Reshaping a minibinder against a DUF6876 protein

The starting design is a 74-residue minibinder that lays its first helix along a DUF6876 domain-containing protein from Cyanophyceae, with two more helices and its loops contacting the surrounding surface.

Target sequence: MTQSPQPLTEADLAQFTGTSTYYQHSLRVQYTDGVRYLAERAGAYWLIDAIASWQIDPRVHRDPMLQQIQFWKLVVNDDRSALLVCERDEGDVAVSQEIPFTDFPLKQVRLYFQNGVALLPSEY

Starting binder: MKYKISNKKPNRQQLAFFAVRVLAYVAYWEKEGELDPEFLKEIREEAEELASHLSPEELAEGAELFLRDQEANQ

Folding the sequences together gives this model.
């Protein structure tokens, strides 16, 4: 019988206040040390994939506010469904993606996307 | 390999959605001519490689998610 790993927490993410490495992802997107840690601990490289794929959607590509910075939030519901939301600014939703089922281990997480890089808010 | 392929269904669903979305917008941008053709070729090849590891059922589910996404963001 294997023991469960230590659960991922918001405090774990808050430790990342900058990045030493920019990791290359597909679609010419990069991500930071903090985002790599999140993806590894949460099994959530799919979240980086999702954000990257939105970059070539015309509703995102052609939005001048979203080309300056994007505010992404994943919110996981009690039934294990989730909503991935991109905001131009606080409360200004640009696009959203329904996720029918996820085992993502946090109730929510925020990511920023700027200049082709996905980063944690604490790394901004 | 840039993609982490998993036997867990939730991750594979998102990978299928990703592949379908990328291929759909590559076709869109090829017609528009706005994006760099070398970039489009690169990401098409990436998405096709990923899709080759997914079943027809998984790709069909990805396509359904893509269509729902298109409706939600009209």
């Amino acid at each position: 019988m294997t023991q469960s790993p230590q659960p991922l927490t918001e405090a774990d993410l808050a430790q990342f206040t900058g990045t030493s490495t920019y990791y290359q992802h597909s679609l010419r997107v990069q991500y930071t040390d903090g985002v790599r840690y999140l993806a590894e601990r949460a099994g959530a490289y799919w979240l980086i994939d999702a954000i990257a794929s939105w970059q070539i959607d015309p509703r995102v590509h052609r939005d001048p506010m979203l080309q300056q910075i994007q505010f992404w939030k994943l919110v996981v519901n009690d039934d294990r469904s989730a909503l991935l939301v991109c905001e131009r600014d606080e409360g200004d939703v640009a696009v959203s993606q329904e996720i029918p089922f996820t085992d993502f281990p946090l109730k929510q997480v925020r990511l920023y996307f700027q200049n082709g890089v996905a980063l944690l808010p604490s790394e901004y | 390999m840039k993609y982490k392929i998993s036997n867990k269904k939730p991750n594979r669903q998102q990978l299928a959605f990703f592949a379908v979305r990328v291929l759909a917008y590559v076709a869109y941008w090829e017609k528009e001519g706005e994006l760099d053709p070398e970039f489009l070729k690169e990401i098409r090849e990436e998405a096709e490689e990923l899709a080759s590891h997914l079943s027809p059922e998984e790709l069909a589910e990805g396509a359904e998610l893509f269509l729902r996404d298109q409706e939600a963001n009209q």

The binder's first helix runs from the target's Trp46, past Ser53 and Ile56, to Arg62. Its second meets the target's loop at Leu27, and its third reaches target Pro100. Each candidate mutates the parent, the best design so far. All structures and effects come from comparing computer predictions, and none is measured.

The first candidate changes Lys2 to Glu, Arg21 to Gln and Tyr28 to Val. Lys2 has no lasting contact, Arg21 meets target Ser53 and Trp54, and Tyr28 meets target Pro58 and Arg62. Predicted binding is far weaker. Gln21 keeps its partners while Val28 loses both, a possible cause, though the charge changes could also matter.

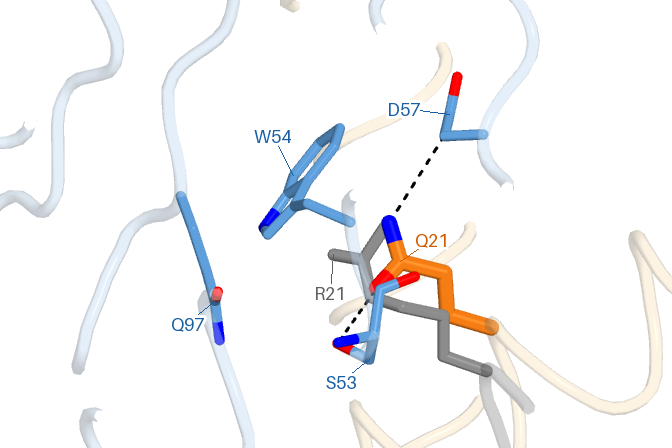
Arg21 to Gln beside target Ser53 and Trp54, with the old side chain gray, the new one orange and target residues blue. Each close-up shows one of several predicted models, with close polar atoms joined by dashes; only those that persist from model to model count as bonds in the text.

Next comes Lys4 to His, in the opening loop, where lysine rests on target Tyr45 and forms a salt bridge with target Glu40. Predicted binding is stronger, and this becomes the parent. Histidine keeps only the Tyr45 contact. Its ring may suit that aromatic neighbor, but the contacts do not clearly explain the gain.

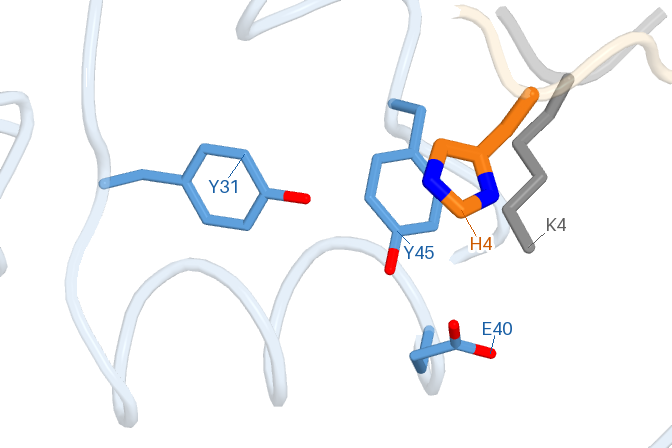
Lys4 to His near target Glu40 and Tyr45.

Asn11 to Gln lengthens a first-helix amide that hydrogen-bonds to the target's Trp46 and Gly43 backbone. Predicted binding is about the same, so the parent stays. Glutamine exchanges the Trp46 bond for one to target Asp103, perhaps an even trade.

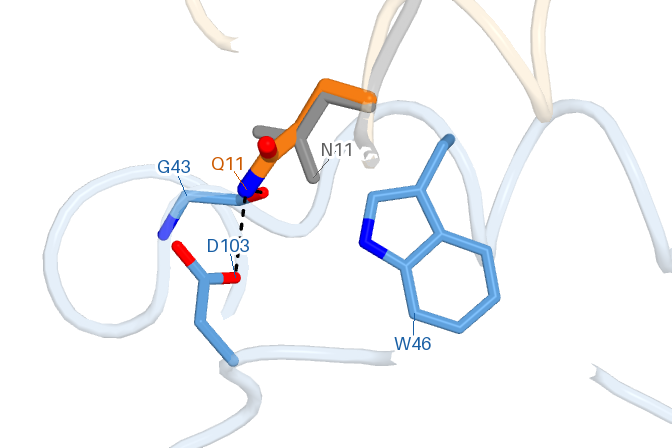
Asn11 to Gln among target Gly43, Trp46 and Asp103.

Asn11 to Gln returns with Phe17 to Val and Glu46 to Asp. Phe17 lies against target Gln97, while Glu46, in the second helix, touches the target's Ser26 and bonds to its Leu27 backbone. Predicted binding is far stronger, and all three mutations carry forward. Gln11 again reaches Asp103, Val17 only grazes Gln97, and Asp46 hydrogen-bonds to Ser26. Since Gln11 alone changes little, the shorter side chains probably contribute, perhaps by letting binder Arg21 and Val22 settle against target Ser53.

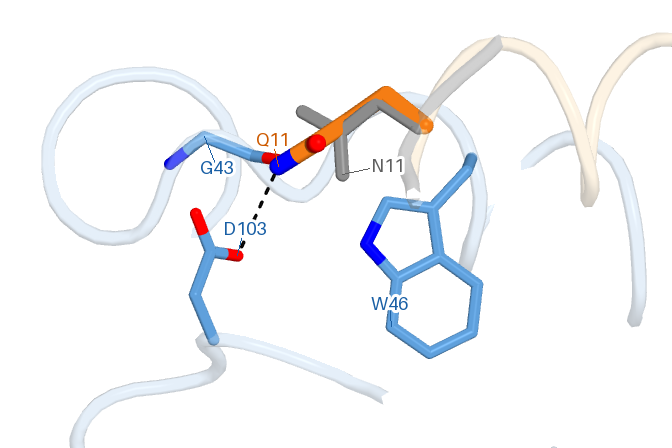
Asn11 to Gln, with target Gly43, Trp46 and Asp103.

Glu42 to Gln neutralizes the second helix's salt bridge to target Arg28. Predicted binding holds level. Gln42 loses contact, but binder Asp36 pairs with Arg28 instead, which may compensate.

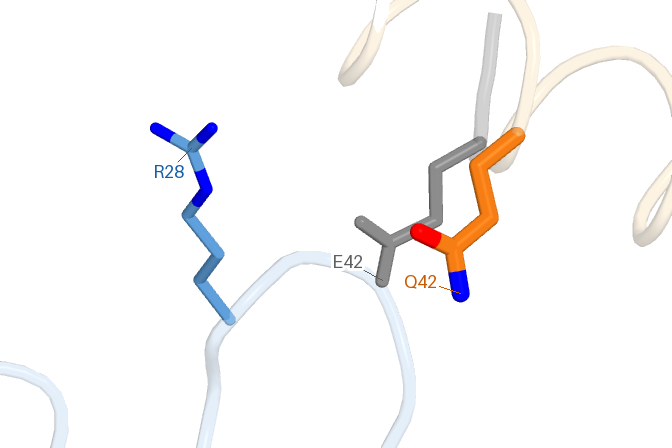
Glu42 to Gln near target Arg28.

In the third helix, Asp69 to Trp replaces a residue that touches the target's Gln97 and bonds to its Glu98 backbone. The result is weaker predicted binding. Tryptophan keeps both contacts, but binder Arg21 loses its bond to Gln97, suggesting that the bulky ring disturbs its neighbors.

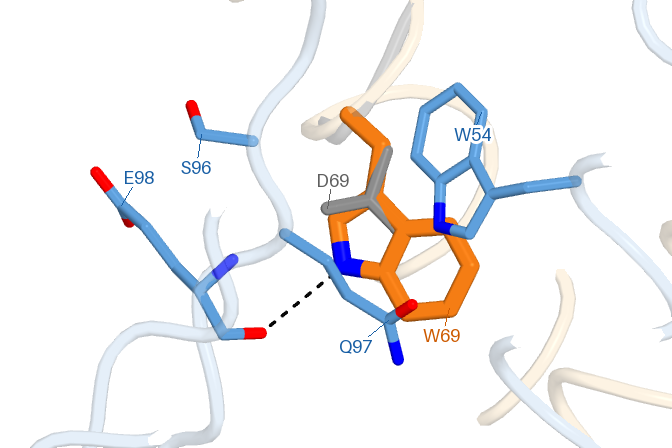
Asp69 to Trp beside target Trp54, Gln97 and Glu98.

Another candidate combines Gln14 to Leu, Arg21 to Leu and Phe39 to Leu. Gln14 and Arg21 both hydrogen-bond to target Gln97, Arg21 also to target Ser53, and Phe39 covers target Leu27, Arg28 and Ile56. Predicted binding weakens sharply. Leu14 and Leu21 still pack, but their side chains cannot hydrogen-bond, and Leu39 reaches only Arg28. Either kind of loss could be responsible.

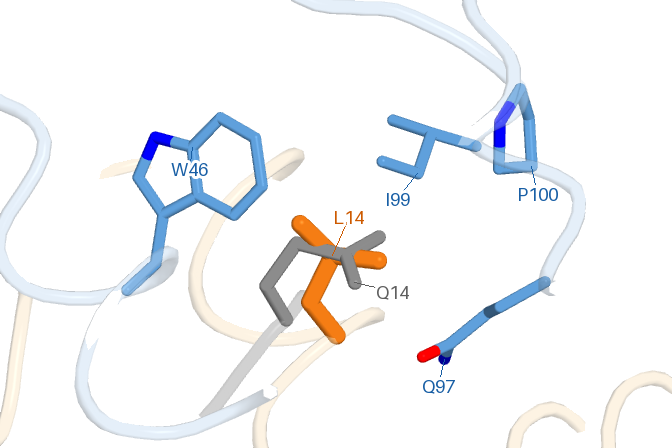
Gln14 to Leu among target Trp46, Gln97 and Ile99.

His4 to Lys, Arg21 to Lys and Ile43 to Val come together. On the target, His4 touches Tyr45, Arg21 bridges Ser53 and Gln97, and Ile43 meets Leu27 and Ile56. Little changes in predicted binding. Lys4 stays on Tyr45, Lys21 bonds to Ser53 and Val43 retains Leu27, which apparently suffices.

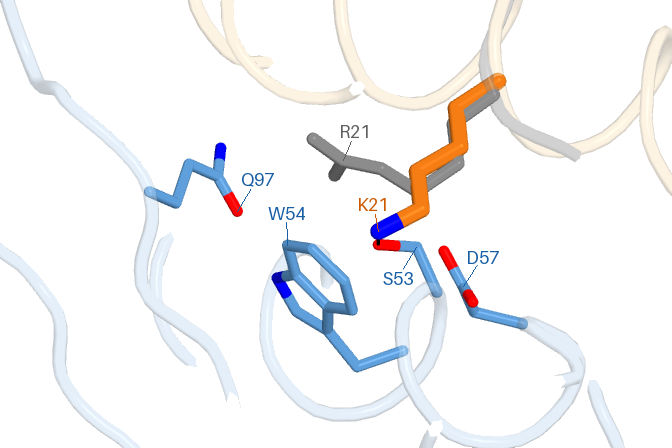
Arg21 to Lys near target Ser53, Trp54 and Gln97.

Tyr3 to Phe, His4 to Lys and Leu65 to Tyr alter residues that meet target Ser26, Tyr45 and Pro100, respectively. Predicted binding is again similar. All three partners remain, with Phe3 giving up a hydrogen bond and Lys4 regaining target Glu40. Histidine's earlier advantage may depend on the surrounding sequence.

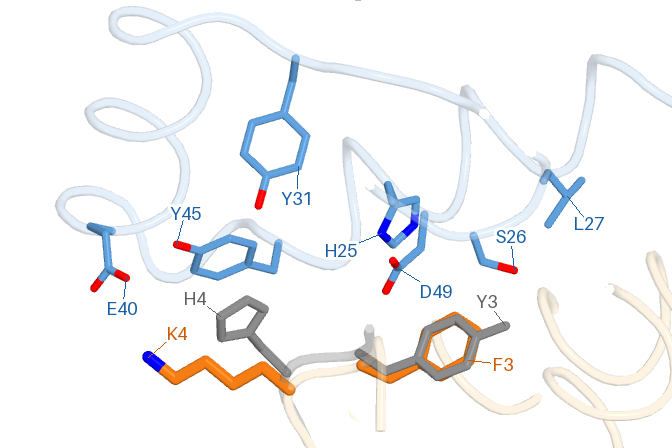
Tyr3 to Phe and His4 to Lys near target Ser26, Glu40 and Tyr45.

Phe18 to His and Tyr25 to Leu replace two first-helix aromatics. Phe18 sits against target Leu27, Asp49 and Ser53, while Tyr25 spans target Ile56 through Arg59. This pair strengthens predicted binding and joins the parent. His18 hydrogen-bonds to Ser53 and the Asp49 backbone, and Leu25 keeps only packing against the target's Ile56 and Asp57. A polar ring may suit this polar patch, but the smaller leucine could equally be responsible.

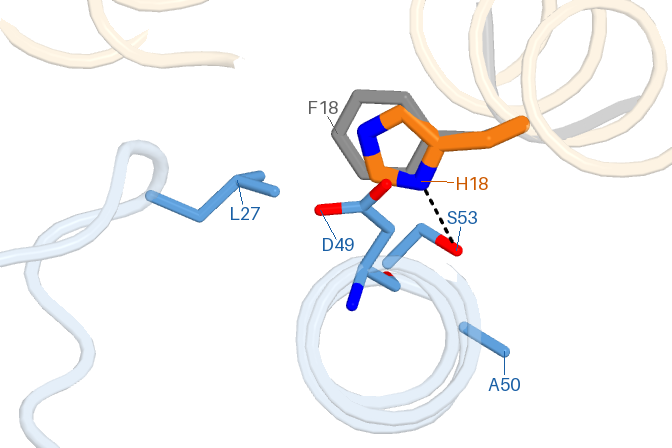
Phe18 to His beside target Leu27, Asp49 and Ser53.

Tyr3 to Phe is then paired with His18 to Ala. Tyr3 now touches target His25, Ser26 and Asp49, and His18 holds the bonds just described. Predicted binding barely moves. Phe3 keeps Ser26 and Ala18 only Asp49, so the histidine's bonds look dispensable.

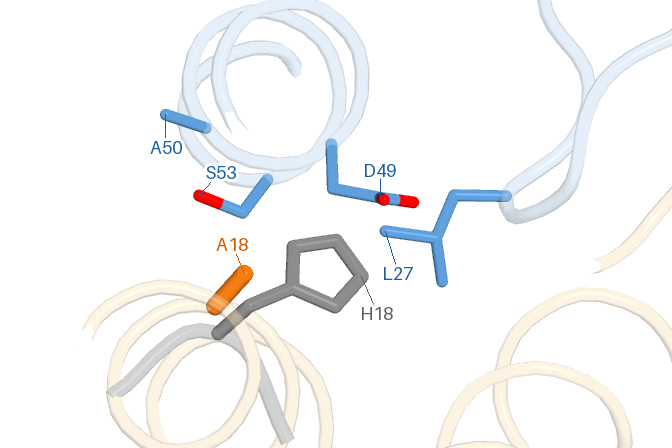
His18 to Ala near target Asp49 and Ser53.

The next candidate carries Lys2 to Tyr, Trp29 to Leu and Gln70 to Asp. On the target, Lys2 touches Ser26, Trp29 meets Ile56, Pro58, His61 and Arg62, and Gln70 bonds to Arg59. Predicted binding stays comparable. Leu29 keeps only Ile56, a loss possibly offset by Tyr2 spreading over target Gln24 through Ser26 and Asp70 forming a salt bridge with Arg59.

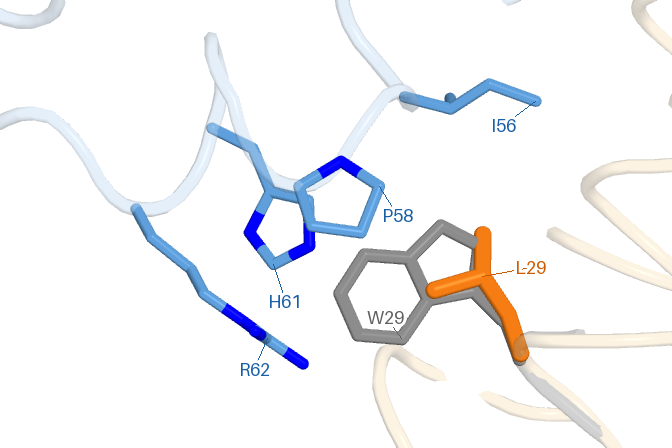
Trp29 to Leu among target Ile56, Pro58, His61 and Arg62.

Leu15 to Ile reshapes a first-helix residue that just brushes target Asp49. Predicted binding is essentially unchanged, probably because isoleucine is equally peripheral.

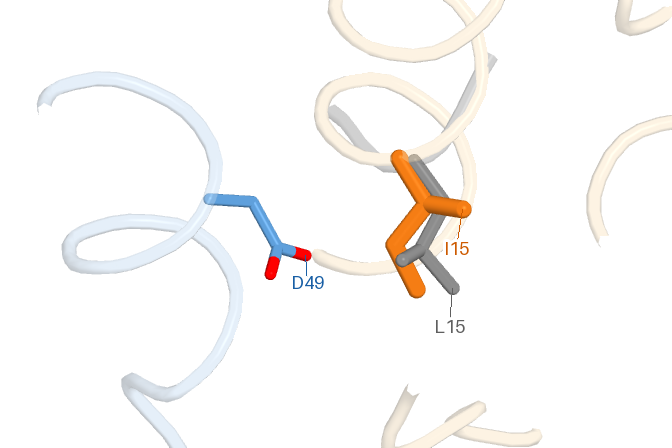
Leu15 to Ile near target Asp49.

Gln14 to Trp, His18 to Tyr and Trp29 to Glu all fall on the first helix. Gln14 contacts target Trp46, Gln97 and Ile99, His18 bonds to target Asp49 and Ser53, and Trp29 covers the patch around target Pro58. Here predicted binding is much weaker. Trp14 shifts toward Asp49, both new rings lack their predecessors' hydrogen bonds, and Glu29 holds only target His61. Crowding and lost packing are both plausible causes.

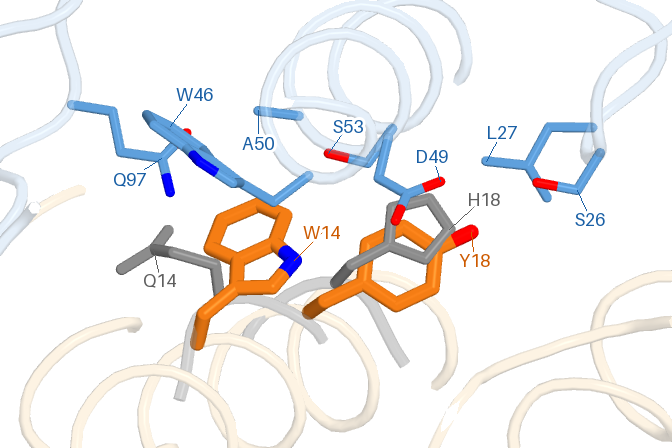
Gln14 to Trp and His18 to Tyr near target Trp46, Asp49 and Ser53.

His4 to Lys and Arg21 to Lys reappear with Asp69 to Thr. His4 rests on target Tyr45, Arg21 bonds to target Ser53 and Gln97, and Asp69 meets target Gln97 and Glu98. Predicted binding roughly matches the parent's. The lysines keep Tyr45 and Ser53, and Thr69 lies against target Trp54 and Gln97, suggesting that a compact neutral residue fits there.

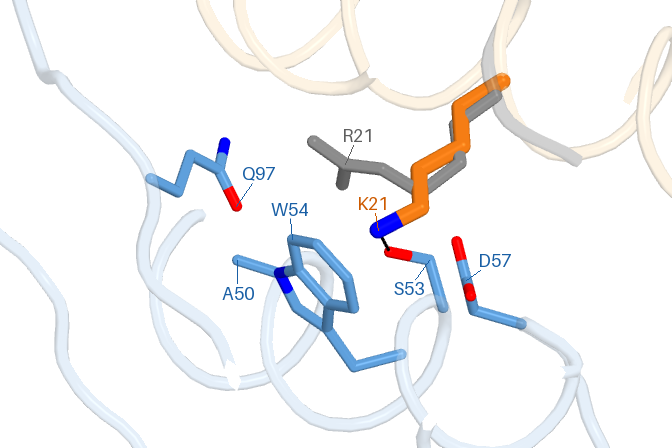
Arg21 to Lys beside target Ser53, Trp54 and Gln97.

Gln70 to Glu puts a charge on a third-helix residue that hydrogen-bonds to target Arg59. No clear shift in predicted binding follows. Glu70 gains a salt bridge to Arg59 but sits near target Asp57, so attraction and repulsion may cancel.

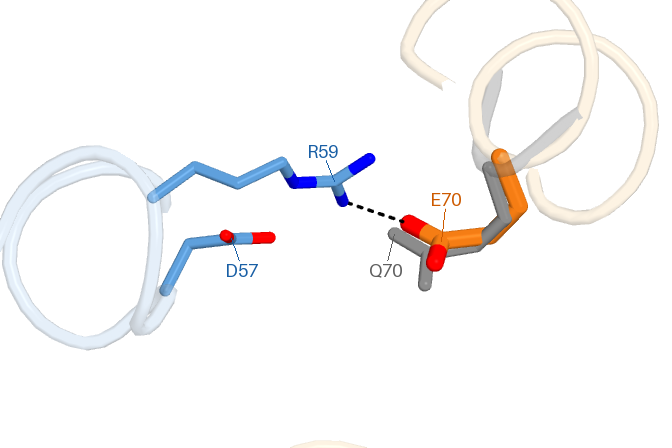
Gln70 to Glu near target Asp57 and Arg59.

His18 to Ala, now alone, removes the ring that bonds to target Asp49 and Ser53. Predicted binding remains about level. Alanine merely touches Asp49, which argues against crediting those bonds for the earlier gain.

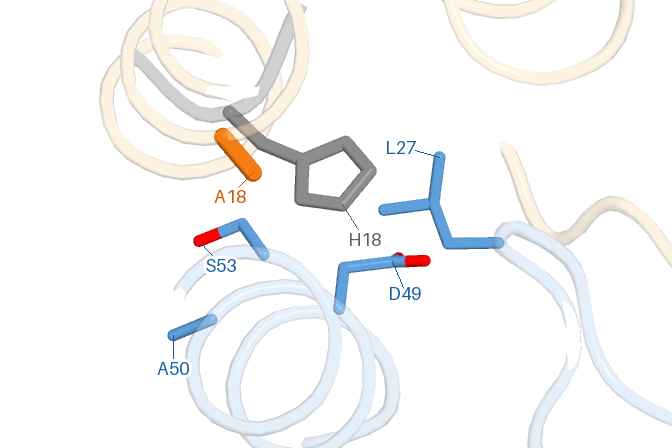
His18 to Ala beside target Leu27, Asp49 and Ser53.

Leu15 to Ala, Arg21 to His and Glu34 to Asp follow. Leu15 skims target Asp49, Arg21 bonds to target Ser53 and Gln97, and the loop residue Glu34 engages target His61 and Arg62. The effect on predicted binding is negligible. Ala15 loses contact, but His21 bonds to target Ser53 and Asp57 and Asp34 keeps the Arg62 salt bridge, likely preserving what matters.

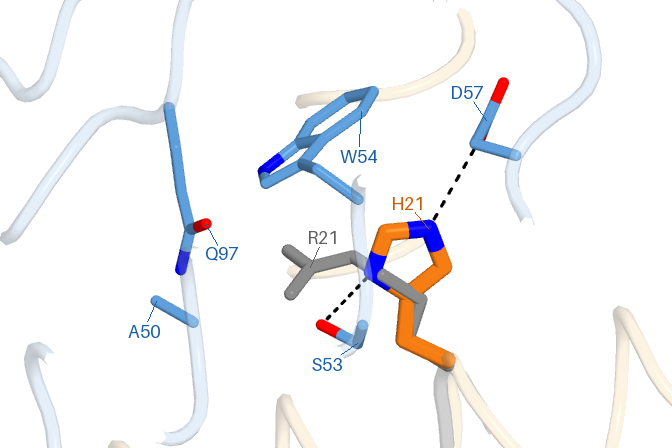
Arg21 to His near target Ser53, Trp54 and Asp57.

Lys8 to Gln changes a loop residue that scarcely reaches target Asp103. Predicted binding is much the same. Glutamine makes no lasting contact, and there was probably little to lose.

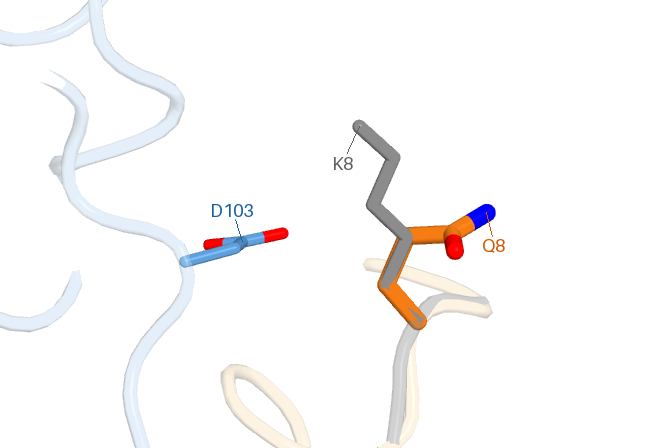
Lys8 to Gln near target Asp103.

The best design carries Lys4 to His, Asn11 to Gln, Phe17 to Val, Phe18 to His, Tyr25 to Leu and Glu46 to Asp. Its interface is confidently modelled, and its predicted binding is far stronger than the starting design's.

Final binder: MKYHISNKKPQRQQLAVHAVRVLALVAYWEKEGELDPEFLKEIREDAEELASHLSPEELAEGAELFLRDQEANQ

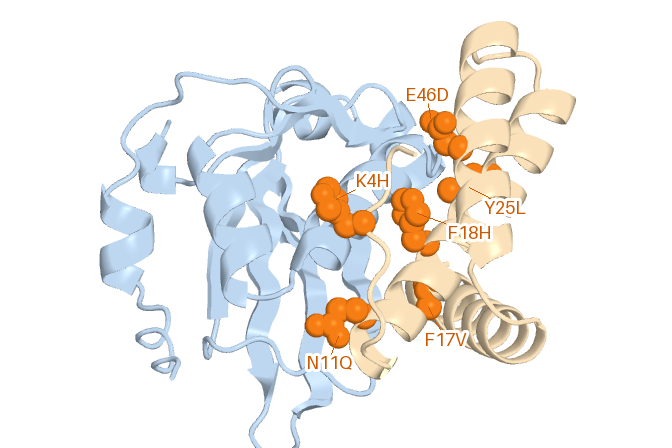
The final complex, with the target pale blue, the binder pale orange and the mutated side chains as orange spheres.

The predictions favor an interface carried by the binder's first helix, mixing hydrogen bonds with packing. That means glutamine at 14 beside target Trp46 and Gln97, and at 21 a donor for target Ser53, with lysine or histidine tolerated in place of arginine. Binder Tyr28 and Trp29 cover target Pro58, Phe39 covers target Leu27 and Ile56, and acids at 32 and 34 face target Arg62, though none of these is tested alone.

Smaller side chains at binder positions 17, 25 and 46 are favored within their combinations, histidine at 4 helps in one setting, and positions 8, 15, 18, 42 and 70 tolerate some change. The predictions argue against tryptophan at 69, and against combinations that replace the polar residues at 14 or 21 while also removing an aromatic at 28, 29 or 39.